Student: An alanine on one of the target's helices has several binder side chains gathered around it. The target is an XRE-family helix-turn-helix DNA-binding transcriptional regulator from Allisonella histaminiformans, and the binder is a nanobody, numbered sequentially along its chain.

The target sequence is: MNAKELIGEMVNERMAKGWTQYRLAKKSGISREAIAKIERGNRTPNLTTFIVLMGAMGIEIELKKESEKK

The starting nanobody is: EVQLVESGGGQVETGGSLRLSCQASGSISSIRSIAWFRQRPGKEREFVATIQWEDDSTTYGSSVKGRFTISRDNAKSTVYLQMNSLKPEDTAVYYCYASLRFSSSWGQGTQVTVSS

Predicted starting complex, target first:
């Protein structure tokens, strides 16, 4: 999964919650303008910003490891 | 954890109707909303509709507003998408999506094909 796909999942969750970009801005402390640019693909968020946006929507990010190797 | 199973997809002529169902199972008390997304071949998934558990409020994507209706059956934890006045551009795989308190879950999708 790449950065664009992760941002896409963030947008999907915002839409599924019925939240506006304004509401996400209020909950996250990230400006609405920055959120709009991120969602449009005009700005790539750093890792901290992405985690803050997902956390504002109640989503925890987990790492998964593959245990088997050849 | 929540599992989602879509059903009701199929082939229909332009102007026709279909009703999709999304059955939720598992930790369903954690569900905050259920939404429908769709994906045309070679395109990104796009938002279709969502319904909120708290107050049953609904929101629709602009391309389907007035033609599609999302609803749910409290007794069965099932969400429906009634699709009327179907057009060829509605042809896609339709996915159910659950927003939970701390996570999200996708169904595996159901194909809808609208023939001219």
């Amino acid at each position: 999964m790449n950065a664009k796909e992760l941002i896409g999942e963030m947008v999907n969750e915002r839409m599924a919650k019925g939240w506006t970009q304004y509401r996400l801005a209020k909950k996250s402390g990230i400006s609405r303008e920055a959120i709009a640019k991120i969602e449009r693909g005009n700005r790539t968020p750093n890792l901290t910003t992405f985690i803050v946006l997902m956390g504002a929507m109640g989503i925890e990010i987990e790492l998964k490891k593959e245990s088997e190797k050849k | 954890e929540v599992q989602l199973v879509e059903s009701g997809g199929g082939q229909v002529e332009t102007g026709g109707s279909l009703r999709l169902s999304c059955q939720a199972s598992g930790s369903i008390s954690s569900i905050r909303s259920i939404a429908w997304f769709r994906q045309r071949p070679g395109k990104e998934r796009e938002f279709v509709a969502t319904i909120q558990w708290e107050d049953d409020s609904t929101t629709y994507g602009s391309s389907v507003k007035g033609r599609f209706t999302i609803s749910r059956d409290n007794a069965k934890s099932t969400v429906y998408l009634q699709m009327n006045s179907l057009k060829p551009e509605d042809t896609a795989v339709y996915y159910c999506y659950a927003s939970l308190r701390f996570s999200s879950s996708w169904g595996q999708g159901t194909q809808v094909t609208v023939s001219s």

How do they meet?

Tutor: The structures are computed rather than measured, so every effect on binding is a prediction too. That alanine is target A16. Binder A35, T50 and Y97 lie against it, while S33, T50 and Q52 hydrogen-bond to its backbone. From the nanobody framework, F37 and W106 meet target N12, F47 meets M15, and W106 hydrogen-bonds to E9. Each variant is compared with the parent sequence, the best design up to that point.

Student: Binder Y97, in CDR3, hydrogen-bonds to target E13 and rests against E13 and A16. What does the mutation Y97W do?

Tutor: The variant is predicted to bind far worse and has no reliable placement on the target. Tryptophan is bulkier and lacks the hydroxyl, so it probably fits poorly and loses the bond to E13.

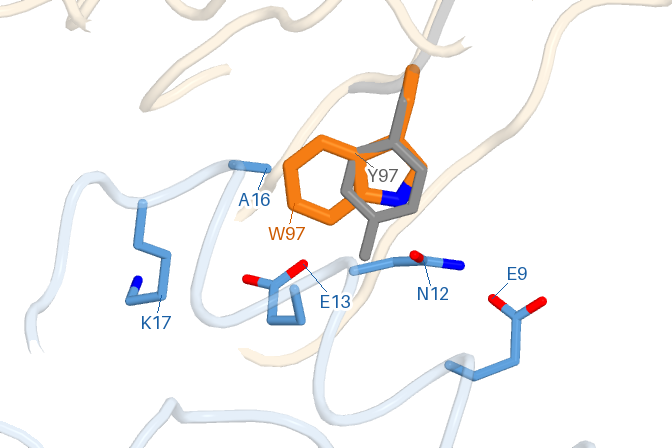
Y97W is laid onto the parent's pose near target E13 and A16, with the old side chain gray, the new one orange and target residues blue. Here and below, any dashes link polar atoms that lie close in one sampled model; the discussion ignores those that don't recur across predictions.

Student: Binder S99, also in CDR3, hydrogen-bonds to the same glutamate. What about S99R?

Tutor: That is expected to hurt badly, and no convincing complex forms. Arginine complements the charge of E13, but may be too long for a space that serine already spans.

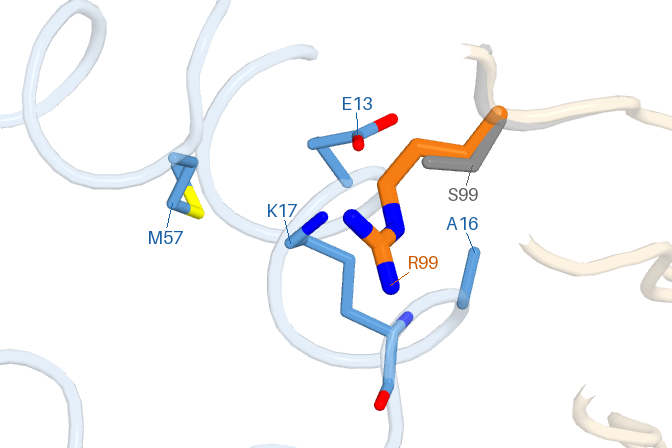
S99R is overlaid on the parent's pose beside target E13, K17 and M57.

Student: In CDR2, Q52 bonds to the target's A16 backbone and leans on K17. How does Q52F fare?

Tutor: By the model, it is much less likely to bind. Its position is uncertain, plausibly because a phenyl ring cannot replace the amide's hydrogen bond.

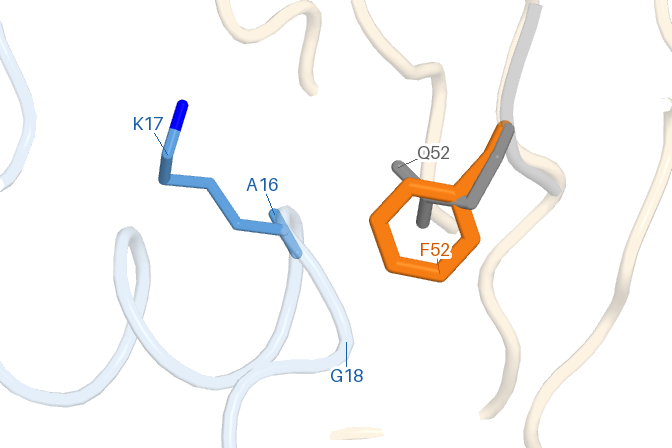
Q52F is placed on the parent's pose by target A16, K17 and G18.

Student: Y97H+S99K replaces both hydrogen-bond partners of target E13. What happens?

Tutor: Predicted binding is far worse, with no settled arrangement. Histidine may fall short of E13 and lysine may crowd it, but their effects cannot be separated here.

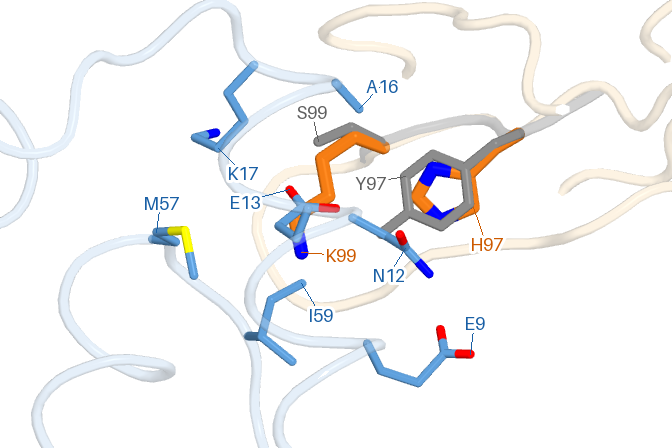
Y97H+S99K is superimposed on the parent's pose around target E13, A16 and K17.

Student: And Y97L+S104E, which changes that tyrosine and a CDR3 serine that only grazes target E13?

Tutor: The pair is expected to hurt greatly, leaving no dependable interface. Leucine's side chain cannot hydrogen-bond, and the added glutamate might repel E13.

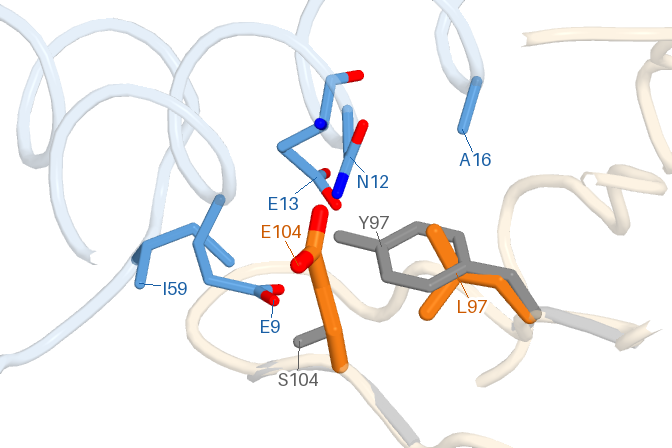
Y97L+S104E is laid onto the parent's pose near target E9, E13 and A16.

Student: What if Y97L comes alone, replacing just the ring against target E13 and A16?

Tutor: It too is predicted to bind far worse, again without a clear docking position. The leucine is thus enough for a large loss without S104E, suggesting that hydrophobic contact alone cannot stand in for tyrosine.

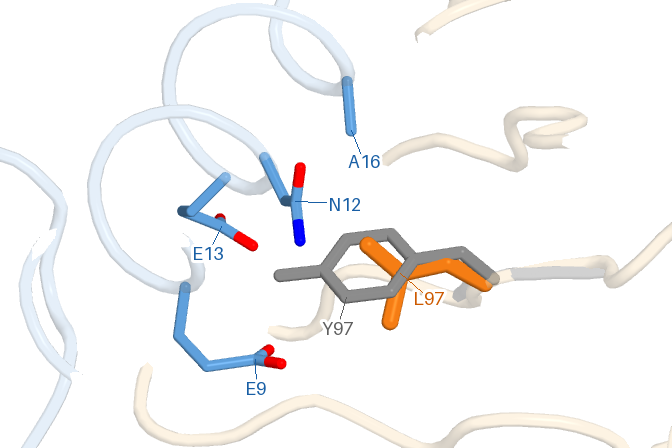
Y97L is overlaid on the parent's pose beside target N12, E13 and A16.

Student: How about Q52M, at the glutamine touching target A16 and K17?

Tutor: The model makes binding much less likely and finds no trustworthy pose. Methionine is flexible and close to glutamine in size, so the missing amide is a likelier explanation than bulk, here and for Q52F.

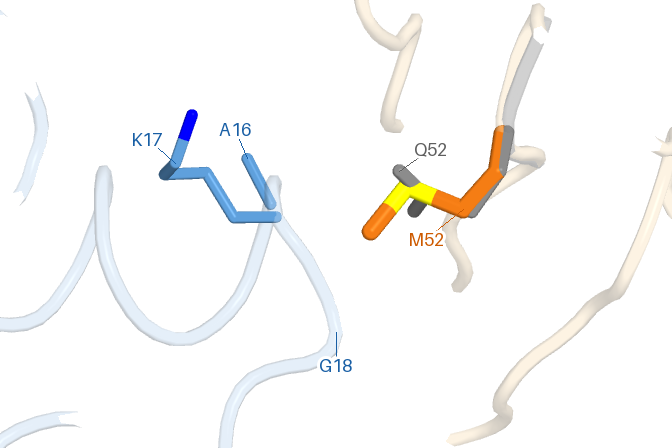
Q52M is set on the parent's pose next to target A16, K17 and G18.

Student: S33, in CDR1, bonds to the target's A16 backbone, and R101, in CDR3, brushes target G58. What does S33Y+R101K do?

Tutor: It is expected to hurt severely, and the complex is poorly defined. A large ring may not fit so near the helix, though R101K could contribute.

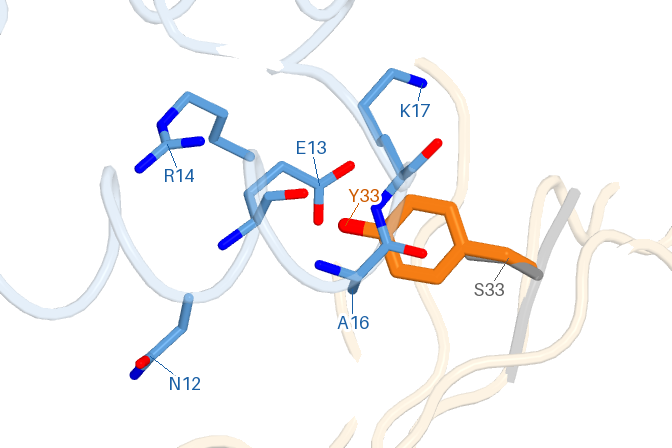
S33Y is laid onto the parent's pose by target E13, A16 and K17.

Student: F102, in CDR3, makes only faint contact with target G58 and I59. What about F102K?

Tutor: This variant is predicted to bind better and becomes the parent sequence. K102 lies along target E60 and forms a salt bridge with it, and their backbones hydrogen-bond. An acidic loop residue probably gives lysine a partner that phenylalanine lacks.

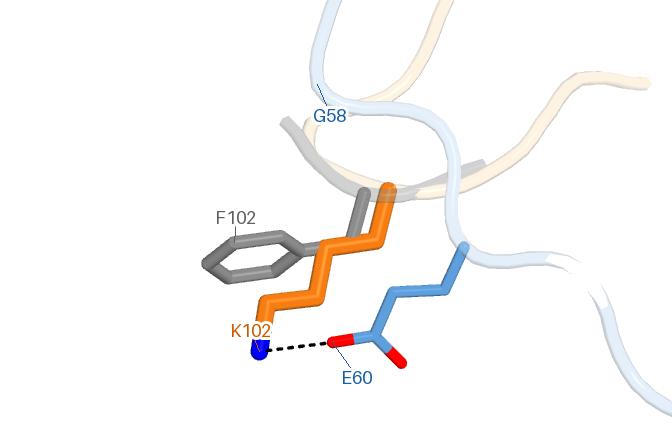
F102K is shown with target G58 and E60.

Student: S99F+S103T changes the serine bonded to target E13 and another CDR3 serine that skims target I59. How does it compare?

Tutor: It is far less likely to bind, by the model, and has no credible pose. Phenylalanine removes a hydroxyl and adds bulk, a plausible cause, although S103T is not tested alone.

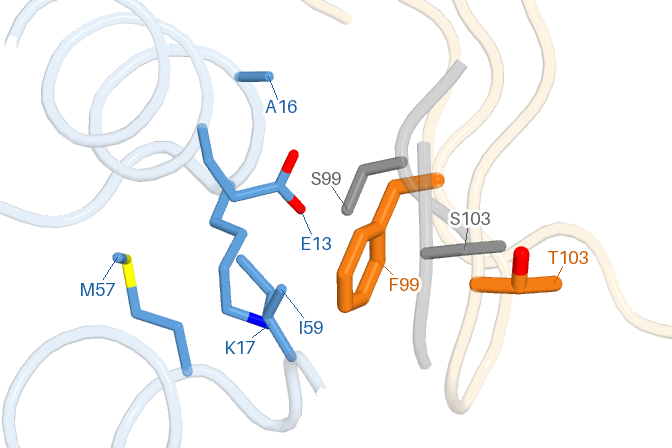
S99F+S103T appears with target E13, M57 and I59.

Student: Binder A35, in CDR1, sits against target A16. What follows from A35M?

Tutor: Much worse binding is predicted, with no secure placement. Two alanines let the surfaces approach closely, and methionine probably holds them apart.

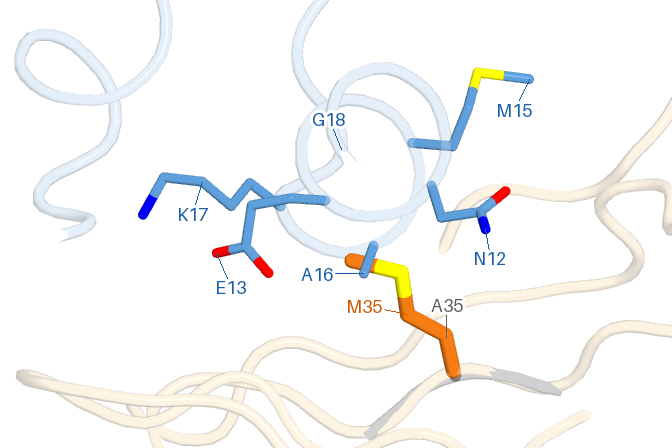
A35M is overlaid on the parent's pose near target N12, M15 and A16.

Student: Binder K102 pairs with target E60, while S103 hardly reaches I59. What does K102Y+S103W give?

Tutor: Together they are expected to hurt a great deal. Neither aromatic residue keeps a consistent contact with the target. Losing the E60 interactions is a likely reason, though the tryptophan may share responsibility.

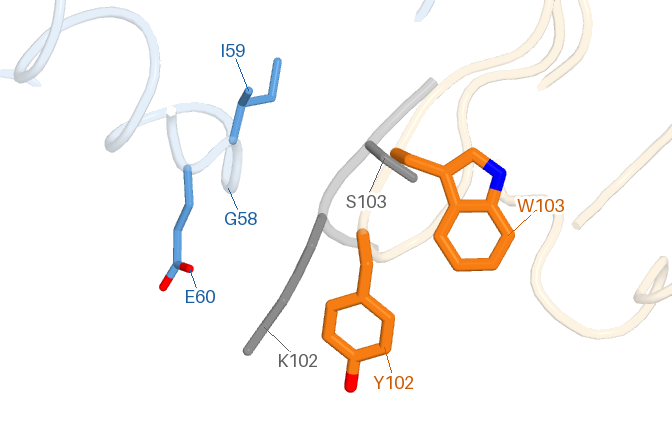
K102Y+S103W is shown beside target G58, I59 and E60.

Student: And S33A+S103N, at the serine bonded to the target's A16 backbone and the one skimming I59?

Tutor: By the model, this variant is more likely to bind, so both mutations join F102K in the parent sequence. A33 only brushes A16, and N103 still has little contact with I59. These contacts do not explain the gain, and neither mutation can take sole credit, but the S33 hydrogen bond appears dispensable.

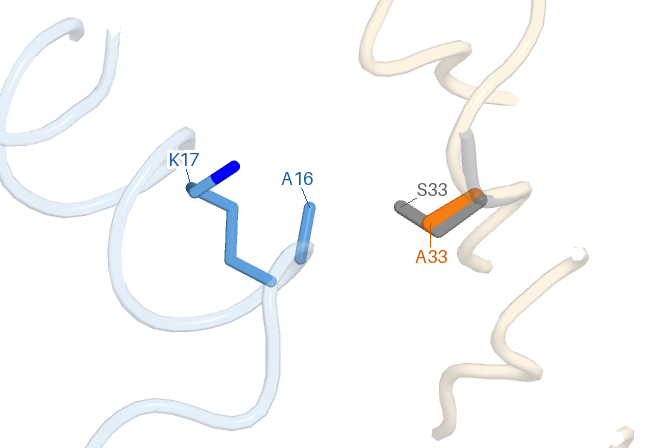
S33A is shown next to target A16 and K17.

Student: Binder T59, in CDR2, lightly touches target G18, as N103 does target I59. What about T59P+N103H?

Tutor: It is predicted to bind worse. Both new residues keep the same marginal contacts, which leaves the loss unexplained. Proline might strain the nanobody's backbone, but its effect is not isolated.

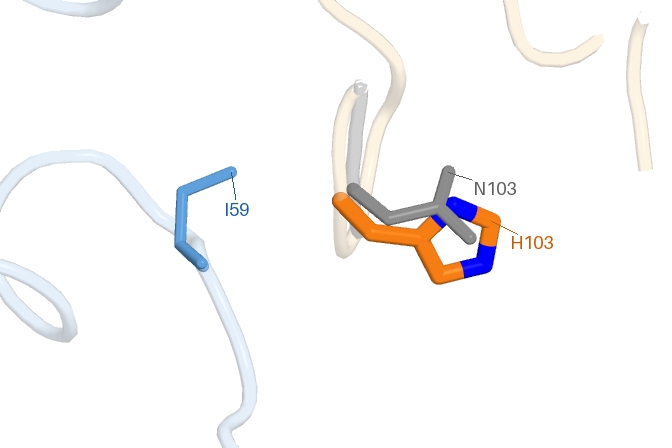
N103H is shown beside target I59.

Student: In this parent sequence, Y97 rests on target N12, E13 and A16 and still bonds to E13. How does Y97W fare here?

Tutor: Once more it is expected to hurt badly, with no reliable complex. The mutations carried forward apparently do nothing to accommodate the larger ring.

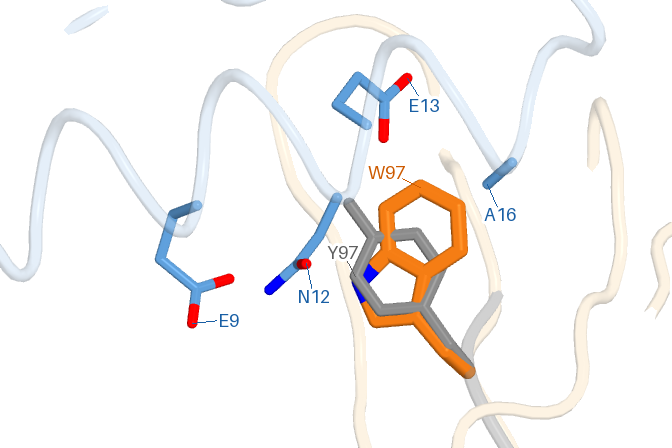
Y97W is placed on the parent's pose among target E9, N12, E13 and A16.

Student: T50, in CDR2, touches target A16 and bonds to its backbone. What if it trades residues with that tyrosine, as T50Y+Y97T?

Tutor: Binding becomes far less likely, by the model, and the pose is unresolved. Tyrosine may crowd A16 while threonine fails to reach E13, and either could account for the loss.

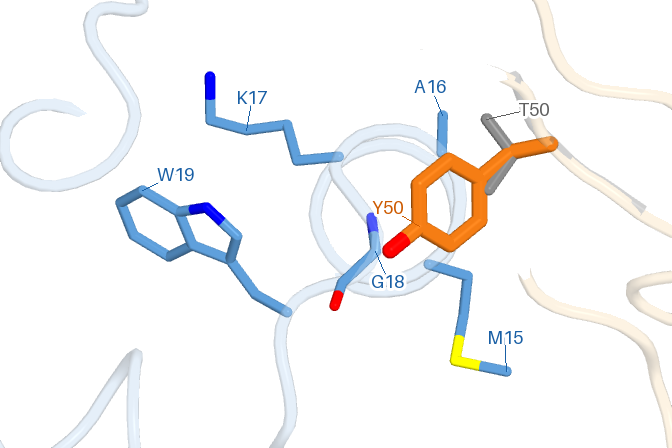
T50Y is superimposed on the parent's pose near target M15, A16 and G18.

Student: S99E+S104P alters the serine bonded to target E13 and the one grazing it. What is the result?

Tutor: The variant is predicted to bind much worse and lacks a well-defined interface. Glutamate would put a longer, negative side chain beside E13, and proline may reshape CDR3, so the cause could lie with both.

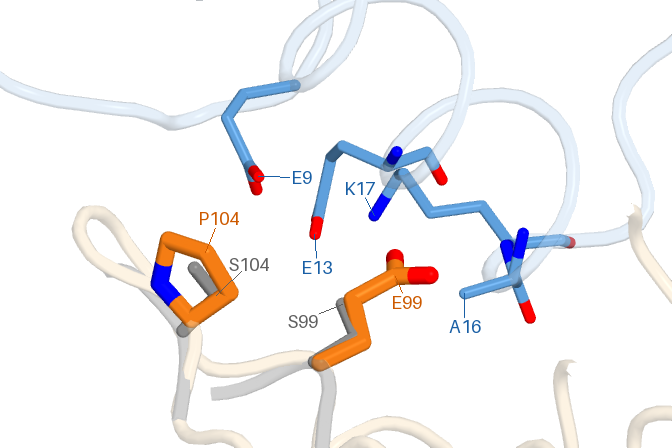
S99E+S104P is laid onto the parent's pose by target E9, E13 and K17.

Student: Binder Q52 contacts target A16 and K17, and K102 engages E60. What does Q52Y+K102F do?

Tutor: It is expected to hurt heavily, and no firm pose emerges. It removes both the amide and the positive charge, and the single mutations at these positions suggest that each matters.

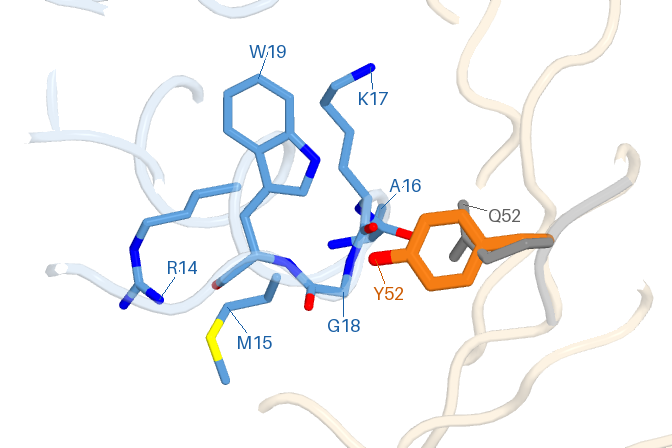
Q52Y is overlaid on the parent's pose beside target A16, K17 and G18.

Student: Which design comes out best overall?

Tutor: It is S33A+F102K+S103N, predicted to bind far better than the starting nanobody. Its confidently modeled interface keeps most of the original helix contacts and adds the pairing with target E60. Framework E44, though unmutated, also forms a salt bridge with target K4.

Its sequence is: EVQLVESGGGQVETGGSLRLSCQASGSISSIRAIAWFRQRPGKEREFVATIQWEDDSTTYGSSVKGRFTISRDNAKSTVYLQMNSLKPEDTAVYYCYASLRKNSSWGQGTQVTVSS

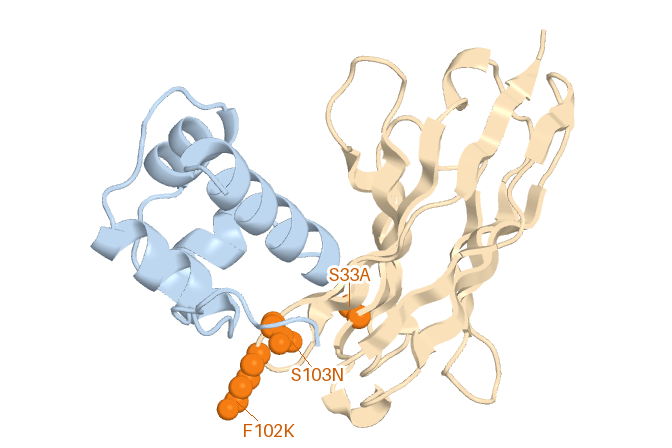
The whole final complex has the target in pale blue, the binder in pale orange and the side chains that differ from the start as orange spheres.

Student: So what does this target want from a binder?

Tutor: The predictions favor a close fit around target A16, with a small alanine at binder position 35 and with T50 and Q52 hydrogen-bonding to the target backbone. For target E13, they favor the hydroxyls of Y97 and S99, one on a ring that covers the helix and the other on a short side chain. The framework aromatics F37, F47 and W106 cover target N12, M15 and E9, though no variant tests them. At the target's loop, lysine at binder position 102 is favored for pairing with E60. A33 and N103 are supported only as a pair.

The predictions argue against added bulk near A16, losing the amide at 52, replacing Y97, or putting an aromatic residue at 102. They also disfavor a larger side chain at 99, even one whose charge complements the target's.